The target is an archease domain-containing protein from Thermosipho: MYREIDHTADIAFEIVNDTFLGLLEDILKIIHDTYKVENINCNIAKVQEYDIKENEDGVFDIVNDWIAAIELGYFPVKIEKDKKYKTTFCSYSKIEGETFKALTYHNLKIEKKANKLSIKVVFDI

The starting design is an 87-residue minibinder: GPAEDVQIAKKLVEALGLSTEQVYRVIERSHGRFDPRIVRMLAEGRPPEEIFRYAAAHRPDIMNRLIARLSVLANFAGLDVEEVIRQ

The two are predicted to dock like this:
């Protein structure tokens, strides 16, 4: 007896940057370049603060919260660090590109190499 | 306790108006894929409440993450999270 088991299509990126914030900024750019949303309106903005560790769990939580917020009509336009990490979200009218279902934990690891940080991110589509 | 956590998750899901498929995605985003029984329940299309009861009883780490993620989502929806939980 056999049966096909469930698996998803995925897409992966490798990111290199000087800082943890830089890694998040590059992930945000991947989301912008992939989703290609239309009519971003920042006259009504929401800010979400995060109390995260600067590790893989922090990346997982923030990025999946971004994906969830987009599903509710709010697109992340900026990630910054004041005392805490903060994402600014703006409304949007339409997604013209592709979307991610989730950032997975598959091979999610931050590595330090040559005074740079790197991370591999794998998204379910 | 575990029964309270199940009720909190159910209240947040109801207040958000999430579909079953949206709840499954939140479970996956809460480390649900690290538990083989949760993965099986998702593949079988089991009701979210059944998955909540399992997580609350056996994987409180996942349950705590799940409630935290639902709370963030409720905040974006403009809900008063503390009031929803209190009901």
């Amino acid at each position: 007896m056999y049966r096909e088991i469930d698996h998803t299509a995925d897409i992966a990126f490798e990111i290199v940057n000087d800082t943890f914030l830089g890694l998040l900024e590059d992930i945000l750019k991947i989301i912008h370049d992939t989703y290609k949303v239309e009519n971003i309106n920042c006259n009504i903005a929401k800010v979400q603060e995060y109390d995260i560790k600067e590790n893989e769990d922090g990346v997982f939580d923030i990025v999946n919260d971004w994906i969830a917020a987009i599903e509710l009509g709010y697109f992340p336009v900026k990630i910054e660090k004041d005392k805490k990490y903060k994402t600014t979200f703006c409304s949007y009218s339409k997604i013209e590109g592709e979307t991610f279902k989730a950032l997975t934990y598959h091979n999610l690891k931050i590595e330090k190499k040559a005074n740079k940080l790197s991370i591999k991110v794998v998204f379910d589509i | 306790g575990p029964a309270e956590d199940v009720q909190i998750a159910k209240k947040l899901v109801e207040a958000l108006g999430l579909s079953t498929e949206q709840v499954y995605r939140v479970i996956e985003r809460s480390h649900g894929r690290f538990d083989p029984r949760i993965v099986r329940m998702l593949a079988e299309g089991r009701p979210p409440e059944e998955i909540f009861r399992y997580a609350a009883a056996h994987r409180p780490d996942i349950m705590n993450r799940l409630i935290a993620r639902l709370s963030v989502l409720a905040n974006f929806a403009g809900l008063d999270v503390e009031e929803v939980i209190r009901q």

The site centres on a helical stretch of the target, where acidic Asp61, Asp65 and Glu71 lie among nonpolar Phe60, Ala68, Ala69 and Leu72, with strands and a loop alongside. The binder meets it with helix 2, the following loop and helix 5. All structures and outcomes here are computed predictions, not assay results. Below, residues belong to the binder unless marked as the target's.

Step 1. Would Phe34Gln with Leu73Arg hurt how the starting design sticks to the target?

Result: Yes, it is predicted to hurt. Loop residue Phe34 rests against target Tyr105, and Leu73 in helix 5 against target Ala68 and Leu72. The variant cannot be placed reliably. A charge probably suits that nonpolar patch poorly, though either mutation could be responsible. The start remains the working design, which changes only when a variant improves on it.

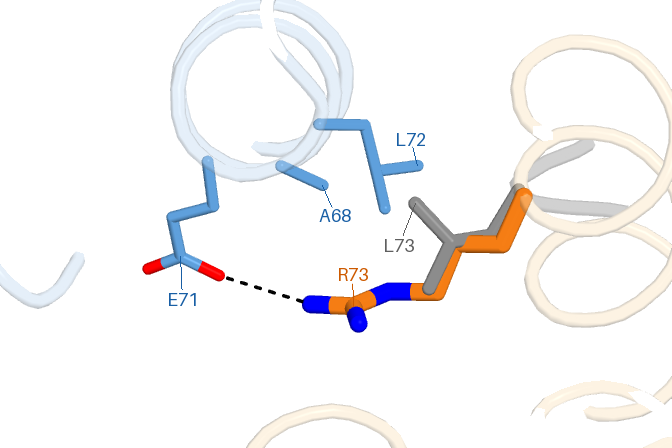
Leu73Arg, with the old side chain gray, the new one orange, and target Ala68, Glu71 and Leu72 blue. These views use one predicted model apiece and draw its polar contacts as dashes; only those that persist from model to model count as bonds in the text.

Step 2. Would the Arg29Tyr, Phe34Tyr variant be preferred over the working design?

Result: No, the working design is predicted to bind better. Its Arg29, in helix 2, touches target Asn64, forms a salt bridge with target Glu71 and hydrogen-bonds to the target's Lys101 backbone. A rigid ring may struggle to follow that path, but the variant has no dependable pose to inspect.

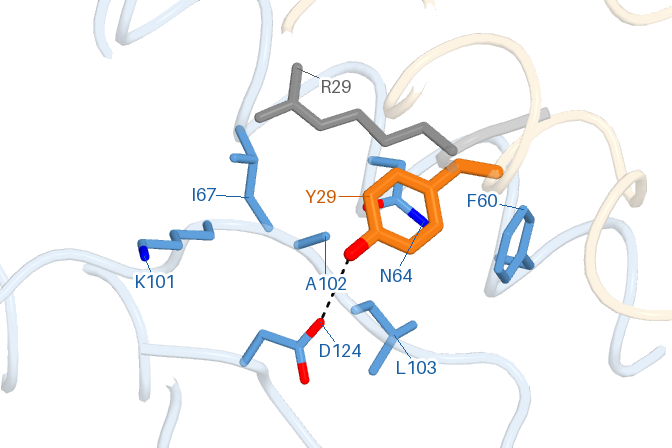
Arg29Tyr near target Asn64, Lys101 and Ala102.

Step 3. Is weaker binding predicted for Arg29Val with Arg69Tyr?

Result: Yes, far weaker binding is predicted. Arg69 in helix 5 pairs with target Asp61 and Asp65, so the mutations remove two positive partners of an acidic surface. That may be why no convincing complex emerges.

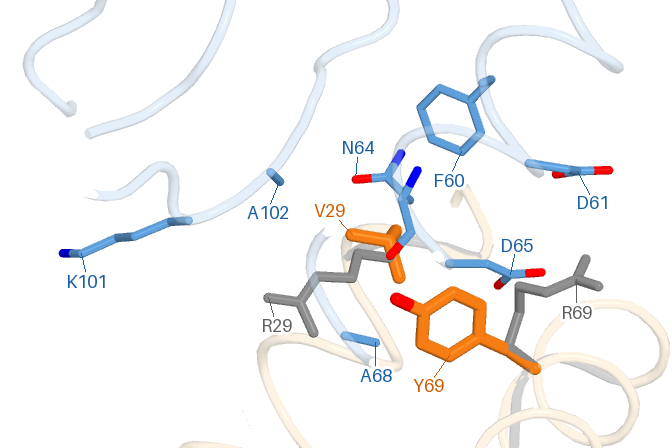
Arg29Val and Arg69Tyr, overlaid on the earlier pose, near target Asp61, Asn64 and Asp65.

Step 4. Does Arg29Gln with Phe34Gln cost anything in predicted binding?

Result: No, it gains predicted binding, and both mutations enter the working design. Gln29 gives up the salt bridge but keeps target Asn64 and the backbone hydrogen bond, and adds target Ala102. Gln34 still lies against target Tyr105, while Arg69 loses its bridge to target Asp65. A compact amide plausibly fits position 29 well, although the credit cannot be divided.

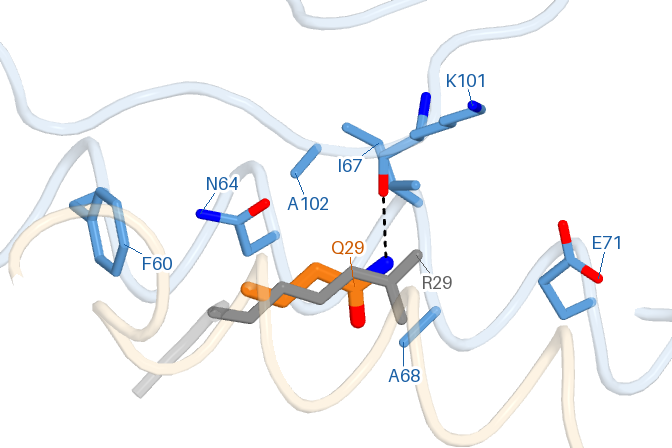
Arg29Gln among target Asn64, Glu71, Lys101 and Ala102.

Step 5. Which direction does computed binding move with Gln29His and Phe76Trp?

Result: Sharply downward, by prediction. Phe76 in helix 5 sits among target Lys46, Ala69, Tyr74 and Phe89. Both replacements add bulk and may crowd their surroundings, but the variant's placement is too uncertain to confirm this.

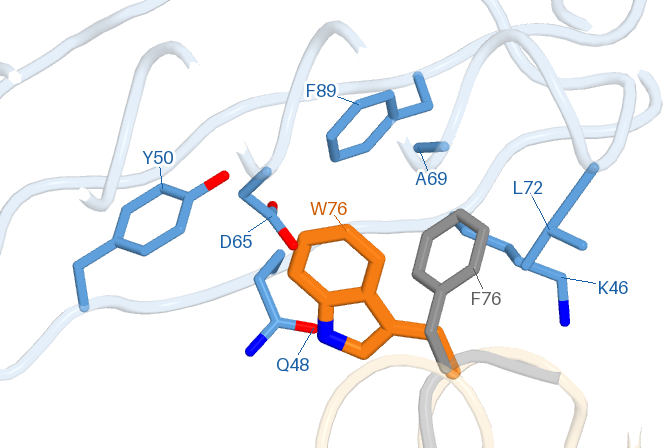
Phe76Trp, overlaid on the earlier pose, near target Lys46, Ala69 and Phe89.

Step 6. Would Arg25Tyr with Phe76Glu hurt how the binder sticks?

Result: Yes, it is predicted to hurt badly, and no clear binding mode appears. Tyrosine cannot reproduce the salt bridge from Arg25, in helix 2, to target Glu71. Glutamate brings a charge to Phe76's largely nonpolar pocket, where shedding water is probably costly.

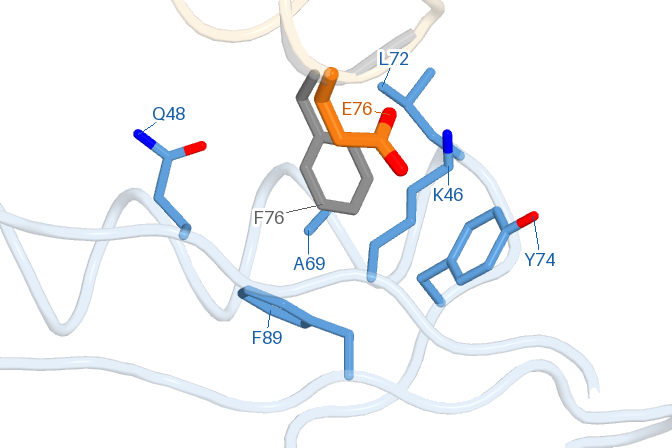
Phe76Glu, overlaid on the earlier pose, near target Lys46, Tyr74 and Phe89.

Step 7. Would the Leu73Gly variant be preferred for engaging the target?

Result: No, the working design is predicted to bind far better. Glycine has no side chain to cover target Ala68 and Leu72, and may also loosen helix 5. The variant finds no reliable pose, and this lone mutation marks Leu73 as important.

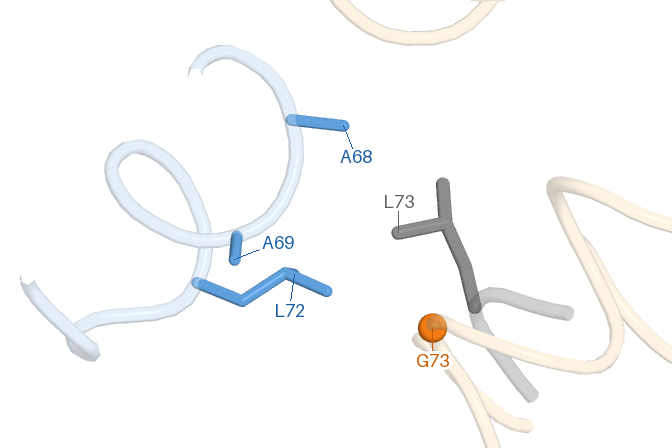
Leu73Gly opposite target Ala68, Ala69 and Leu72.

Step 8. Is the Phe76Leu variant expected to bind less well?

Result: No, much better binding is expected, and Leu76 is carried forward. It keeps target Tyr74 and Phe89 and a backbone hydrogen bond to target Lys46, while giving up the ring's packing against target Lys46 and Ala69. Elsewhere, Leu18 reaches target Leu72, Val72 reaches target Gln48, and Arg69 regains target Asp65. The smaller side chain seems to let neighbouring parts settle closer.

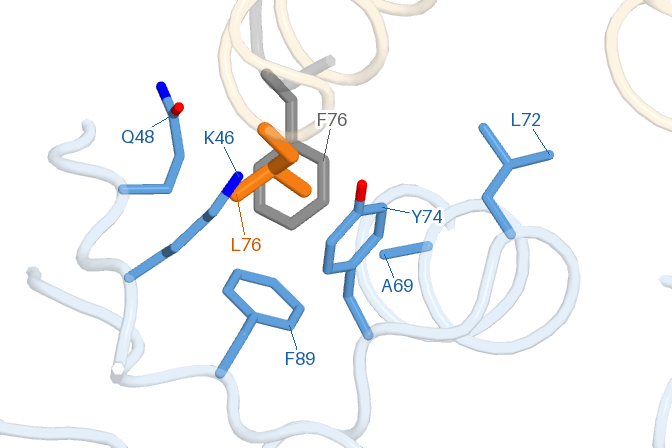
Phe76Leu among target Lys46, Tyr74 and Phe89.

Step 9. Does Leu76Ile with Gly78Glu cost anything?

Result: Yes, predicted binding is lost. Ile76 still meets both target rings but lacks the backbone hydrogen bond to target Lys46, which loop position 78 only grazes before and after. Isoleucine's branching near the backbone may shift the helix end.

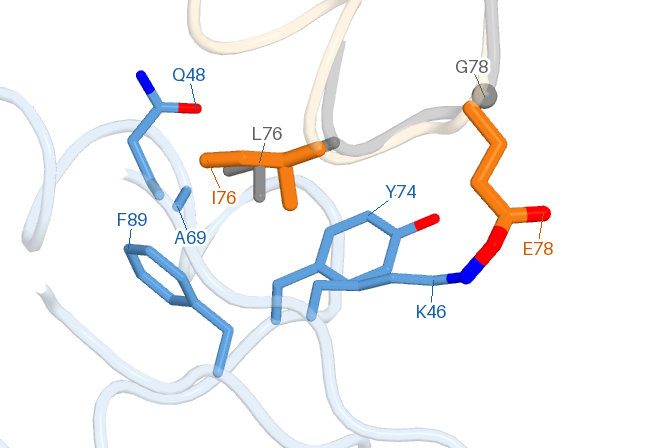
Leu76Ile and Gly78Glu near target Lys46, Tyr74 and Phe89.

Step 10. Which way does modelled binding move with Ser30Met?

Result: Steeply downward in the prediction. Both side chains, on helix 2, merely brush target Phe60, so the contacts do not explain the loss.

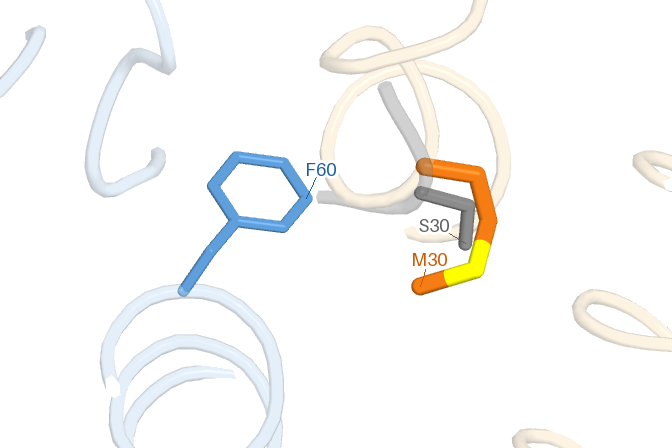
Ser30Met beside target Phe60.

Step 11. Would Val13Gln with Gln29Arg hurt the binder's hold?

Result: Yes, it is predicted to hurt. Arg29 recovers the bridge to target Glu71 but drops target Ala102, and Leu18 leaves target Leu72. This agrees with step 4, although position 13, without steady target contact in either form, could act through helix 1's stability.

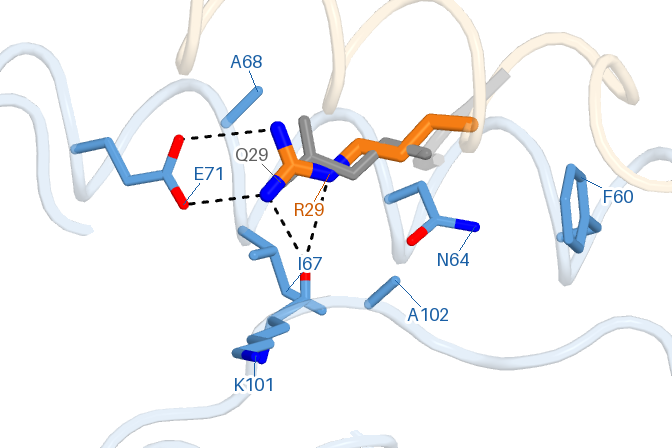
Gln29Arg near target Asn64, Glu71 and Ala102.

Step 12. Would the Gln29Trp variant be preferred over the working design?

Result: No, the working design is expected to bind far better. Trp29 keeps glutamine's contacts and adds target Ile67 and Glu71, yet Leu18 loses target Leu72 and Leu73 loses target Ala69. The large ring may gain local contact at the expense of the overall fit.

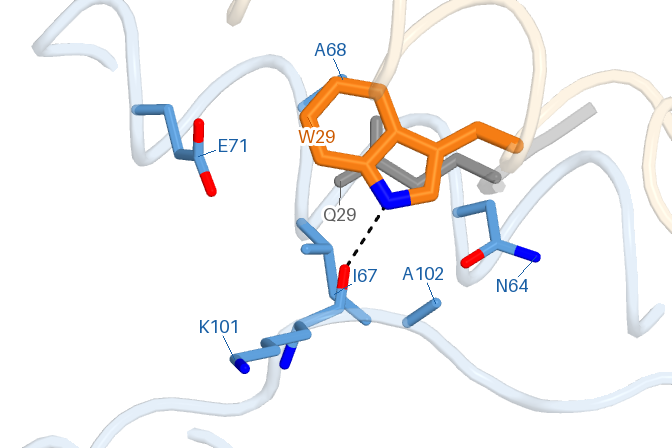
Gln29Trp among target Asn64, Ile67, Glu71 and Ala102.

Step 13. Is weaker binding expected from Ser30Val with Asn75Gln?

Result: Yes, much weaker binding is expected. Position 30 still only skims target Phe60, as position 75 in helix 5 does target Gln48. However, His31 loses target Phe60 and Tyr105 while Arg33 finds new partners, suggesting that extra bulk at 30 displaces the adjoining loop.

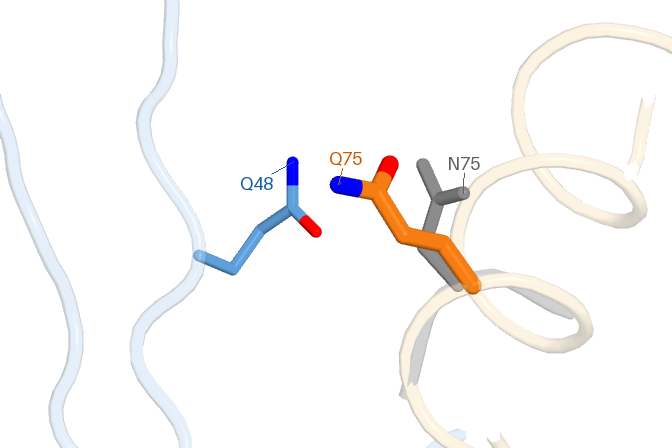
Asn75Gln beside target Gln48.

Step 14. Does Arg25Ile with Gln29Ile cost anything in computed binding?

Result: Yes, a great deal of predicted binding is lost. Ile25 touches target Glu71 without a salt bridge. Ile29 keeps glutamine's packing but not its hydrogen bond to the target's Lys101 backbone, and His31's packing also goes. Nonpolar contact appears a poor substitute for these polar links.

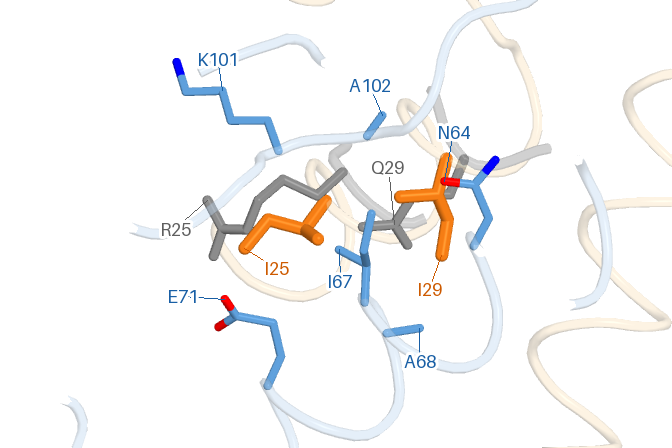
Arg25Ile and Gln29Ile near target Asn64, Glu71 and Lys101.

Step 15. Which direction does predicted binding move with Leu16Glu and Leu73Tyr?

Result: Far downward, as computed, leaving no trustworthy pose. Tyrosine may be too large for Leu73's place against target Ala68, Ala69 and Leu72. Leu16 in helix 1 hardly reaches the target, but a charge there could disturb the binder's fold.

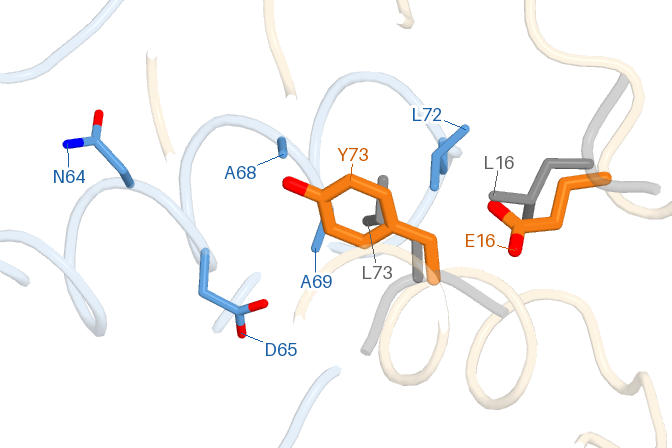
Leu16Glu and Leu73Tyr near target Ala68, Ala69 and Leu72.

Step 16. Would Leu16Val with Arg69Met hurt how the binder sticks?

Result: Yes, it is predicted to hurt. Met69 lies against target Asn64 and Asp65 but lacks arginine's salt bridge to the latter and its hydrogen bond to the target's Asp61 backbone. Position 16 stays marginal, so those lost links are the likelier cause.

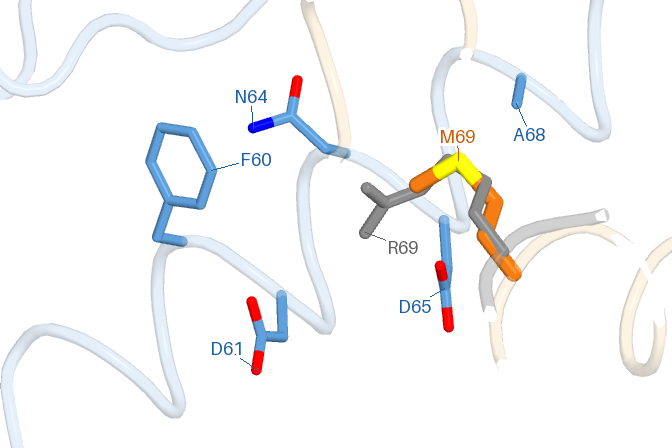
Arg69Met near target Asp61, Asn64 and Asp65.

Step 17. Would the Glu28Ile, His31Gly variant be preferred for engaging the target?

Result: Yes, it is predicted to bind better and becomes the working design. Ile28 in helix 2 removes a negative charge close to target Asp124. Gly31 surrenders histidine's packing with target Phe60 and Tyr105, and Arg65 in helix 5 takes up both partners. Reduced repulsion, room for Arg65 or both could explain the gain.

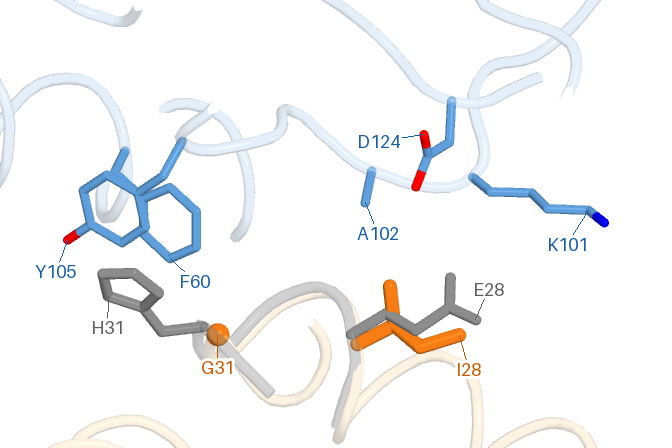
Glu28Ile and His31Gly near target Phe60, Tyr105 and Asp124.

Step 18. Is the Gln29Tyr, Leu76Gly variant predicted to bind less well?

Result: Yes, far weaker binding is predicted, with no well-defined complex. Glycine removes the side chain that meets target Tyr74 and Phe89, while tyrosine probably crowds glutamine's place beside target Asn64 and Ala102.

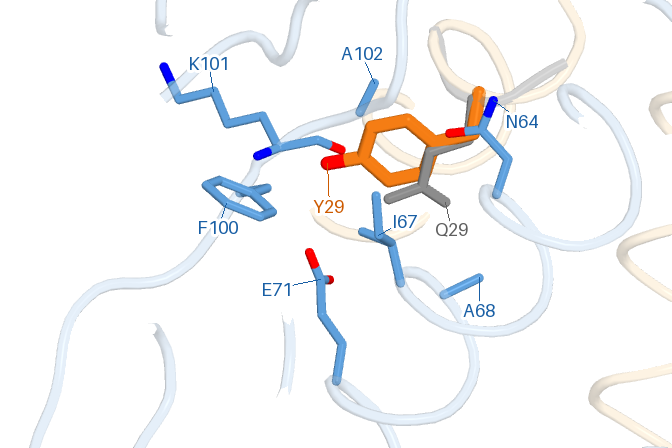
Gln29Tyr, overlaid on the earlier pose, near target Asn64, Lys101 and Ala102.

Step 19. Does Arg65Lys with Leu76Phe cost anything?

Result: Yes, the predicted loss is large. Lys65 keeps target Phe60 and Asp61 but misses target Asp57 and Tyr105, which arginine's broader charged group reaches. Phe76 touches more of its pocket, yet Leu18, Val72 and Leu73 each lose packing, consistent with step 8.

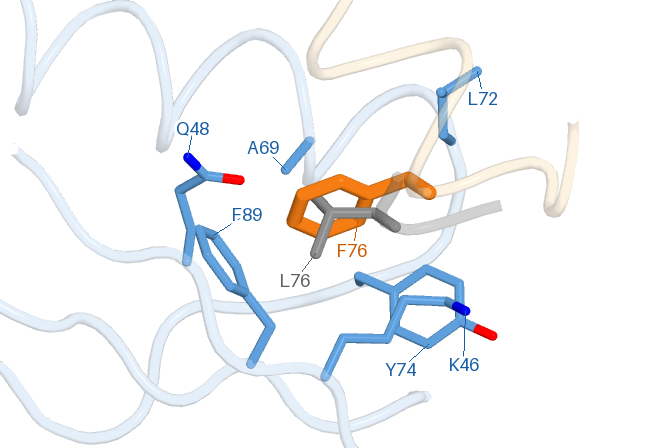
Leu76Phe among target Lys46, Ala69, Tyr74 and Phe89.

The best design overall comes from step 17 and is predicted to bind far better than the start. It carries Glu28Ile, Arg29Gln, His31Gly, Phe34Gln and Phe76Leu: GPAEDVQIAKKLVEALGLSTEQVYRVIIQSGGRQDPRIVRMLAEGRPPEEIFRYAAAHRPDIMNRLIARLSVLANLAGLDVEEVIRQ

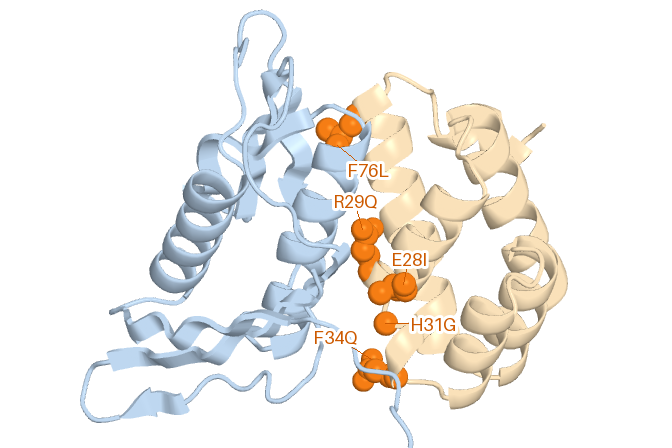
The final complex, with the target pale blue, the binder pale orange and side chains that differ from the start as orange spheres.

Against this target, the predictions favor medium-sized nonpolar side chains on helix 5: Leu73 over target Ala68, Ala69 and Leu72, and Leu76 against target Tyr74 and Phe89, supported by Leu18 and Val72. They favor arginines facing the acids, with Arg25 at target Glu71, Arg65 at target Asp57 and Asp61, and Arg69 at target Asp65, though that evidence comes from paired mutations. Position 29 does best with glutamine, which hydrogen-bonds to the target's Lys101 backbone without great bulk. At the edge, Arg33 pairs with target Asp124 and Gln34 rests on target Tyr105, while uncharged Ile28 and tiny Gly31 are favored together.

The predictions argue against aromatic rings at 29 or 76, enlarging Ser30, and stripping the side chain from 73. Less directly, they discourage charges at 73 or 76 and an acid near target Asp124. Extra contact at one position is no advantage when the rest of the interface fits less well.